# Substitutions in a minibinder against a DUF2931 family protein

A tryptophan in a surface loop is the landmark of the binding site on this target, a DUF2931 family protein from Enterobacterales. An 87-residue minibinder meets it with helices 1 and 3, and also reaches the target's strands and its basic C-terminal helix.

Target sequence: MKLEFNLNSFNLDGKLILSPSSNKIELMDGGVLWEEWIKNDSEVVSYRTIFKDEKDKANLYLIVTFKSPVNDNSLLSSWYLSPEKVMNGEQRKPEGKVTKALRKWFFDKAKIDLPISGDWGHIDAVYDHWNAVGVIACNYRSAFKDESNWKKYRKRNKF

Starting binder: DDDSDKAYKRIKKLQKKLFKIIREARKLLRKGDDSPETKKKMKKLKKEAEKILDKIEEIEVDEDDYVVTQMKLFSKHYAKKLIKLLD

This is the structural model for those sequences.
């Protein structure tokens, strides 16, 4: 499985490209099988797909969210990548060990040292307290309505 | 901006309470104990999660504030999932 991250675009094994210009229709109709993931009432908030990493003999979970979940032309706002091999869902390792292992895994796969911040957004390994797993989270600046909203996000997340 | 900051802080506090309940629920479920004491603890956690969900639903958020909107939506989803798990 080849993972490439260039500036702000993620290429997952040539099967999927995630970028700040990606929109809901393009991703949902692009040949990858998505399932509804997080729903509130009848509103779908996020979608999940699963890839198999044959080399690691493990699943790779990908979740995407959009700026406006009801708008089919909505831009990709965030994505979350959880490699089953290192995400630690059942092993109960400390949060810091999990995120460190994820940064090493991403370096081995994509040759990128996390975290990365830029005018386009932010990517790092973080801990998902809801599911007790590590995730690589990417958040795009273009998902935010204005500079003030983006600056608040950066301050709250210390980047 | 002040109203968004208040919503953010309030939702964040409620999220932290939910994270604690989720961890406790997982411990009880992993133990697999059918005792009346364990069932009573699970019922108490369920009631706490229901109260937190009601509080989250009452918080008005600016639909254009991506961060606070996503926090509310995720918190509602996982609170409902937790309540179901504790049935």
């Amino acid at each position: 499985m080849k993972l490439e991250f260039n500036l702000n675009s993620f290429n997952l094994d040539g099967k999927l490209i995630l970028s700040p210009s990606s929109n809901k229709i393009e991703l949902m109709d692009g040949g990858v099988l998505w399932e509804e993931w997080i729903k509130n009432d009848s509103e779908v908030v996020s979608y999940r797909t699963i890839f198999k990493d044959e080399k690691d003999k493990a699943n790779l979970y990908l979740i995407v969210t959009f700026k406006s979940p009801v708008n089919d032309n909505s831009l990709l706002s965030s994505w979350y990548l959880s490699p089953e091999k290192v995400m630690n869902g059942e092993q109960r390792k400390p949060e810091g060990k999990v995120t460190k292992a994820l940064r090493k895994w991403f370096f081995d796969k994509a040759k990128i040292d996390l975290p990365i911040s830029g005018d386009w957004g932010h990517i790092d390994a973080v801990y998902d307290h809801w599911n007790a797993v590590g995730v690589i989270a990417c958040n795009y600046r273009s998902a935010f309505k204005d500079e003030s909203n983006w600056k608040k996000y950066r301050k709250r997340n210390k980047f | 901006d002040d109203d968004s900051d208040k919503a953010y802080k309030r939702i964040k506090k409620l999220q932290k309470k939910l994270f604690k309940i989720i961890r406790e629920a997982r411990k009880l479920l992993r133990k697999g104990d059918d005792s009346p004491e364990t069932k009573k603890k699970m019922k108490k956690l369920k009631k706490e999660a229901e109260k937190i969900l009601d509080k989250i639903e009452e918080i008005e958020v600016d639909e254009d504030d991506y961060v606070v909107t996503q926090m509310k939506l995720f918190s509602k989803h996982y609170a409902k999932k937790l309540i179901k798990l504790l049935d």

All structures and effects described here are predictions from a structural model, plausible but unverified by experiment. Each candidate is compared with the template, the best design so far.

## Y78V

Binder Tyr78, in helix 3, rests against target Ile38, Trp130 and Asn131 and hydrogen-bonds to the asparagine. Y78V leaves a far weaker predicted binder and is discarded. The candidate cannot be placed reliably on the target. Valine is probably too short to span strand and loop, and it has no hydroxyl to offer Asn131.

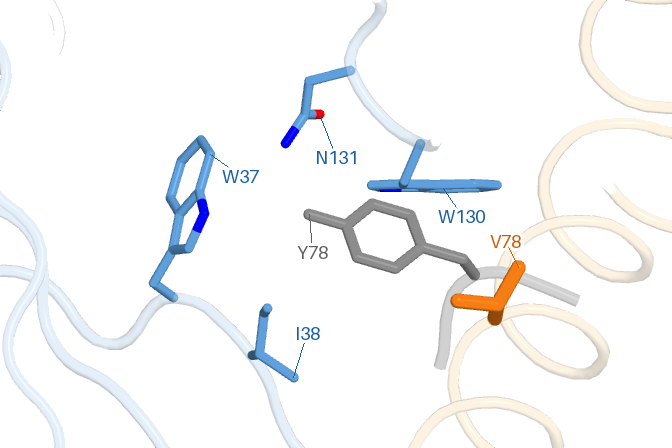
Y78V, with the old side chain in gray, the new one in orange, and target Trp37, Ile38, Trp130 and Asn131 in blue. The close-ups each come from a single predicted structure, whose polar contacts are dashed; a bond that most other predictions lack is treated as absent in the text.

## H77Y

Binder His77, also in helix 3, touches target Ile38 and hydrogen-bonds to the backbone of Lys39. The H77Y substitution is predicted to spare affinity, and the template stands. Tyrosine keeps the Ile38 contact without the hydrogen bond, suggesting that another ring can serve here.

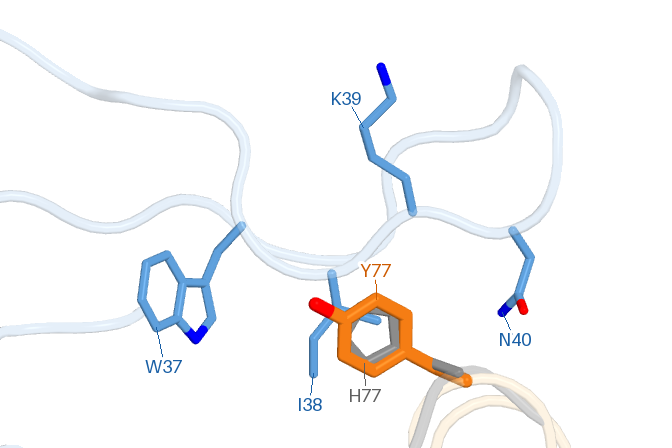
H77Y beside target Trp37, Ile38, Lys39 and Asn40.

## D65T

Asp65, in the binder loop before helix 3, hydrogen-bonds to target Asn149. D65T yields a looser binder in the model, so aspartate stays. Threonine only grazes Asn149, and binder Tyr66 loses its hydrogen bond to target Ser78. These losses may outweigh the new packing between binder Asp5 and target Lys152.

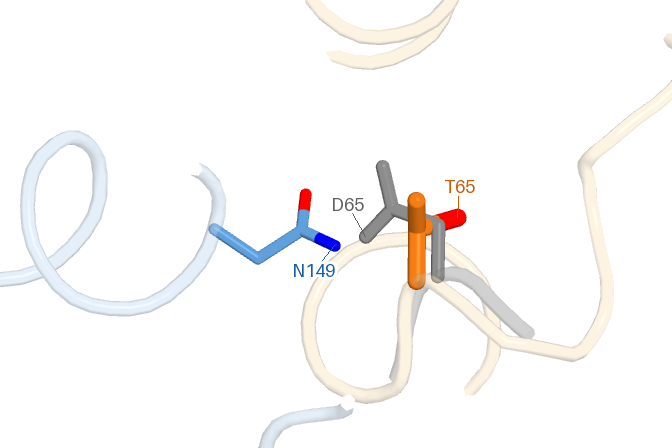
D65T beside target Asn149.

## D64E

In the same binder loop, Asp64 lies against target Lys145. The D64E substitution is neutral for predicted affinity and is not retained. Glutamate keeps both the charge and the contact, so the loop appears to accommodate the extra methylene.

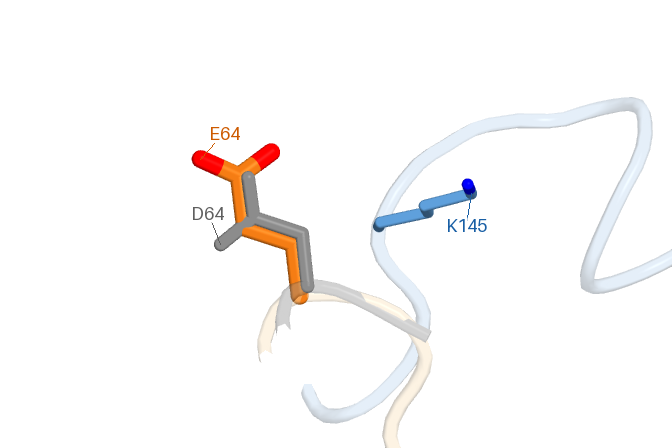
D64E beside target Lys145.

## H77E

H77E puts an acid in place of the binder histidine that meets target Ile38 and the Lys39 backbone. The candidate is predicted to be a far weaker binder, and histidine stays. Glutamate touches both residues but makes no backbone hydrogen bond. Binder Lys80 also loses its salt bridge to target Asp41, and binder Val67 leaves target Phe144. Since tyrosine gives up the same hydrogen bond harmlessly, the likelier causes are the missing ring or a negative charge near Asp41.

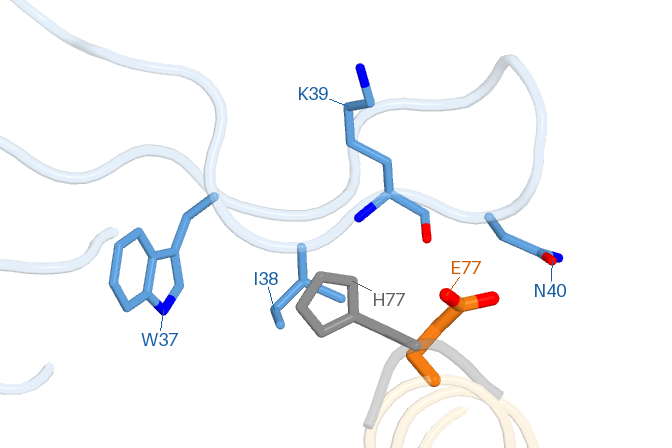
H77E beside target Trp37, Ile38, Lys39 and Asn40.

## F74I

Binder Phe74, in helix 3, sits against Ile38 and Val45 on the target's strands. F74I leaves computed affinity about the same and is not adopted. Isoleucine touches target Ile38 and Trp130. Binder Asp64 and Asp65 lose their contacts, binder Tyr66 trades packing against target Ser77 for Lys67 and Tyr153, and binder Val67 reaches target Arg156. The gains and losses may roughly cancel.

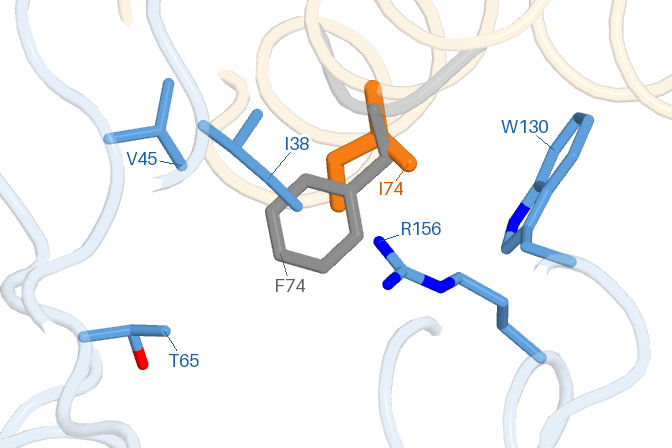
F74I with target Ile38, Val45, Thr65, Trp130 and Arg156.

## Y8Q

Binder Tyr8, in helix 1, lies against target Arg156. Y8Q yields a much looser predicted binder and is dropped. Glutamine finds no stable partner, binder Asp5 loses its salt bridge to Arg156, and binder Lys12 now sits near that like charge. Binder Tyr66 and Val67 also part from target Phe144 and Tyr153, respectively. Aromatic rings pair well with arginine, and this one may steady the surrounding interface.

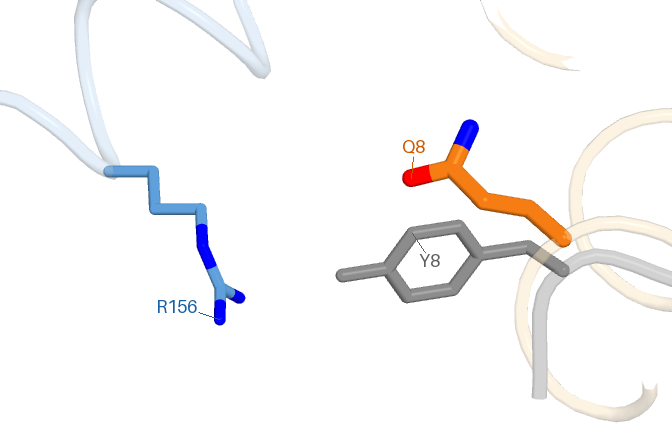
Y8Q beside target Arg156.

## L18V

Leu18, in binder helix 1, is one of the side chains surrounding target Trp130. The L18V substitution sharply reduces predicted affinity, so leucine stays. Valine still touches the tryptophan, and the contacts do not explain the loss. Its shorter reach or lower helix propensity could be responsible.

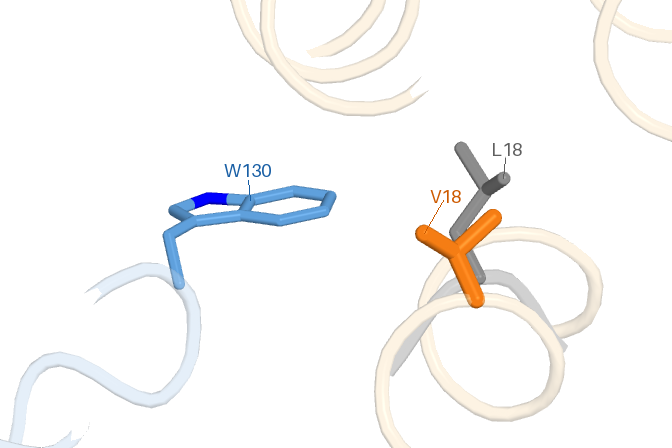
L18V beside target Trp130.

## D1S

Asp1, at the binder's N-terminus, forms a salt bridge with target Lys152. D1S leaves an about equally good binder in the model, and the template is unchanged. Serine merely brushes the lysine. An ion pair at a chain end is probably too mobile and solvated to contribute much.

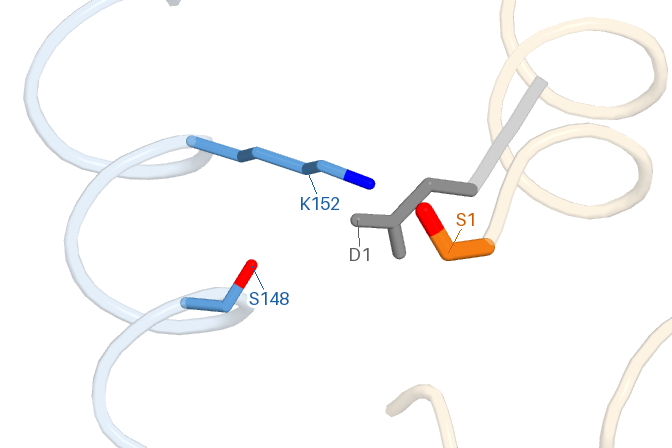
D1S beside target Ser148 and Lys152.

## S75D

Binder Ser75, in helix 3, contacts target Trp130. S75D is expected to spare affinity and is not carried forward. Aspartate keeps that contact while others shift. Binder Gln15 and Arg26 stop packing against target Trp130 and Asn131, respectively, and binder His77 loses its hydrogen bond. In apparent compensation, binder Tyr66 gains contacts with target Lys67 and Asn149, and binder Leu73 reaches target Ile38.

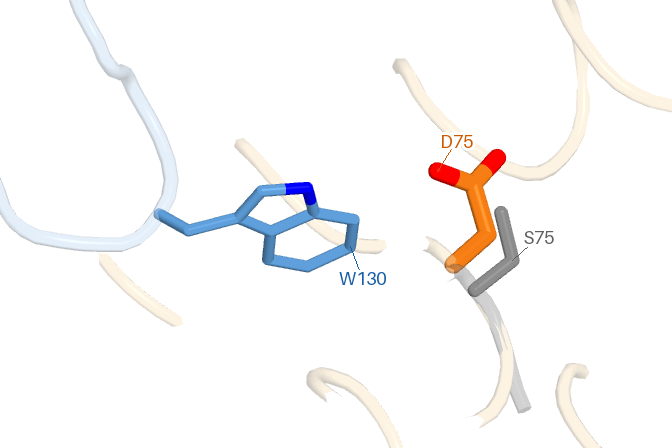
S75D beside target Trp130.

## Y8L

Y8L replaces the binder ring that lies against target Arg156 with an aliphatic side chain. It yields a far looser modelled binder, and tyrosine stays. Leucine hardly reaches the arginine, binder Lys12 again comes close to that charge, and binder Val67 loses target Tyr153. Together with Y8Q, this suggests that the position needs the ring's size or aromatic face, which neither replacement supplies.

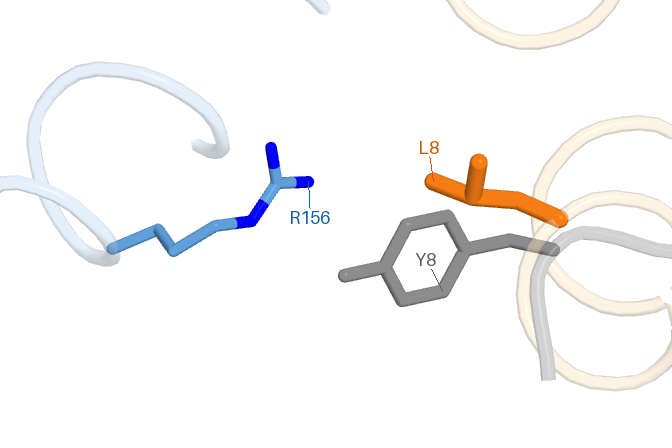
Y8L beside target Arg156.

## D1N

D1N keeps the shape of binder Asp1 but removes the charge that pairs with target Lys152. The substitution is neutral with respect to computed affinity, and the template stands. Like serine, asparagine makes only glancing contact, further evidence that this salt bridge is dispensable.

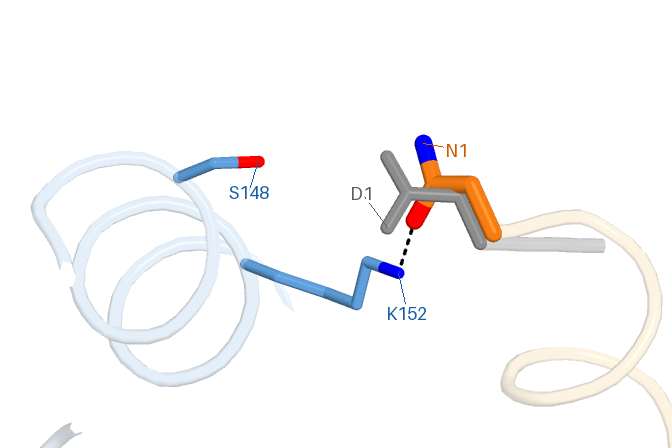
D1N beside target Ser148 and Lys152.

## V67Q

Binder Val67, near the start of helix 3, nestles against target Phe144 and Tyr153. V67Q leaves a stronger predicted binder, which becomes the template. Glutamine gives up Phe144, keeps Tyr153 and hydrogen-bonds to target Arg156. Binder Asp65 exchanges its hydrogen bond to target Asn149 for a salt bridge to that arginine, while binder Asp5 loses its bridge to target Lys152. The gain plausibly comes from giving Arg156 a fuller set of polar partners.

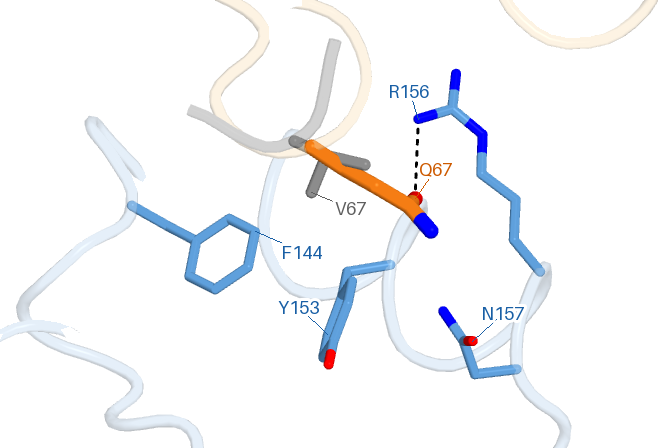
V67Q beside target Phe144, Tyr153, Arg156 and Asn157.

## L73I

In the V67Q template, Leu73 of helix 3 touches target Asn40 and Val45 and makes a backbone hydrogen bond to Asn40. L73I boosts predicted affinity, making V67Q/L73I the template. Isoleucine itself retains only the packing against Asn40.

Elsewhere, binder His77 gains a hydrogen bond to the backbone of target Trp37, and binder Asp64 gains a backbone hydrogen bond to target Asn149. Binder Tyr66 reaches target Lys67 but loses its hydrogen bond to Ser77, and binder Phe74 leaves target Val45. The benefit may therefore be indirect, arising from a small reseating of helix 3.

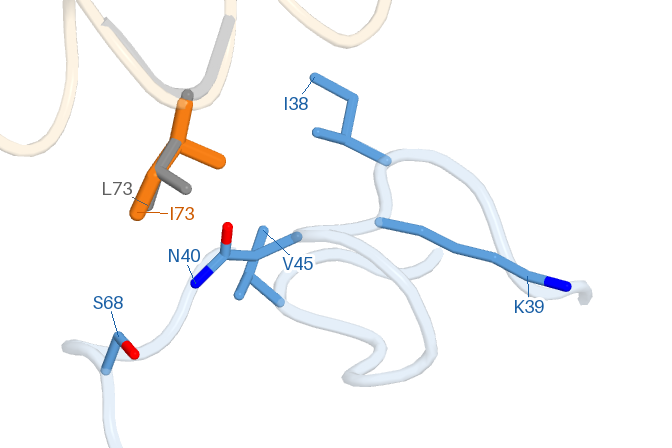
L73I with target Ile38, Lys39, Asn40, Val45 and Ser68.

## F74D

Binder Phe74 now rests against target Ile38 and Thr65. F74D yields a binder predicted to be equivalent to the template, so phenylalanine stays. Aspartate only skims target Ile38 and Trp130. Binder Lys76 gains a hydrogen bond to target Asn40, while those that arrived with L73I disappear, so they are unlikely to explain its benefit alone. As with F74I, the ring seems to contribute little that cannot be replaced.

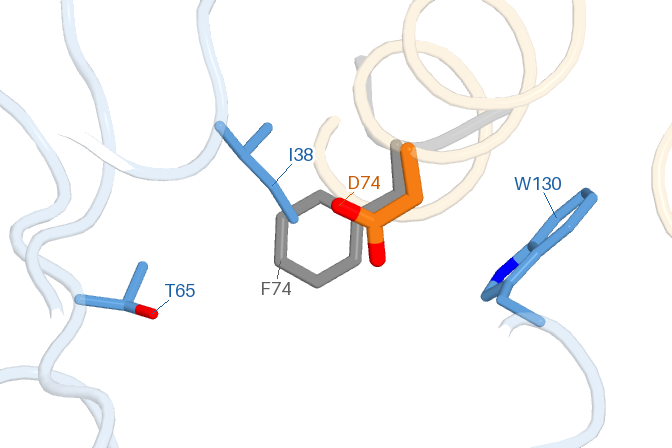
F74D beside target Ile38, Thr65 and Trp130.

## V67Q/L73I and what the target wants

The best design is V67Q/L73I. Its interface is modelled with confidence, and it is predicted to bind far better than the starting binder.

Final sequence: DDDSDKAYKRIKKLQKKLFKIIREARKLLRKGDDSPETKKKMKKLKKEAEKILDKIEEIEVDEDDYQVTQMKIFSKHYAKKLIKLLD

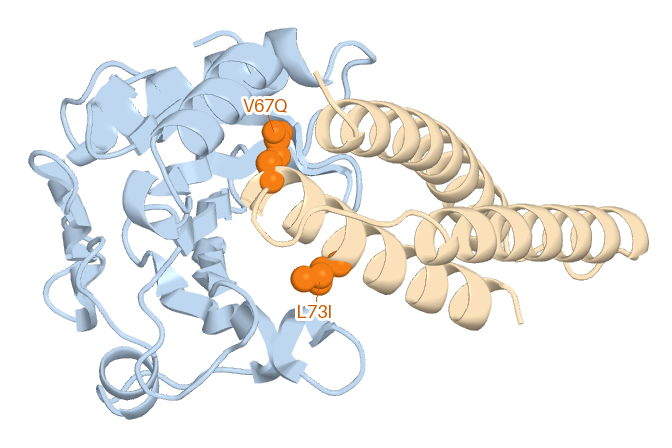
The final complex, with the target in pale blue, the binder in pale orange and the V67Q/L73I side chains as orange spheres.

Around target Trp130, the predictions favor large side chains on the binder: leucine at position 18, and at 78 a tyrosine that also reaches target Ile38 and Asn131. Around target Arg156, they favor an aromatic ring at binder position 8, aspartate at 65 and a hydrogen-bonding glutamine at 67. Along the target's strands, they favor isoleucine over leucine at binder position 73, and a ring, either histidine or tyrosine, at 77.

Binder positions 1, 64, 74 and 75 tolerate the substitutions tried, even though all touch the target. The predictions argue against shortening positions 18 or 78 to valine, replacing the ring at 8 with glutamine or leucine, and placing threonine at 65 or glutamate at 77.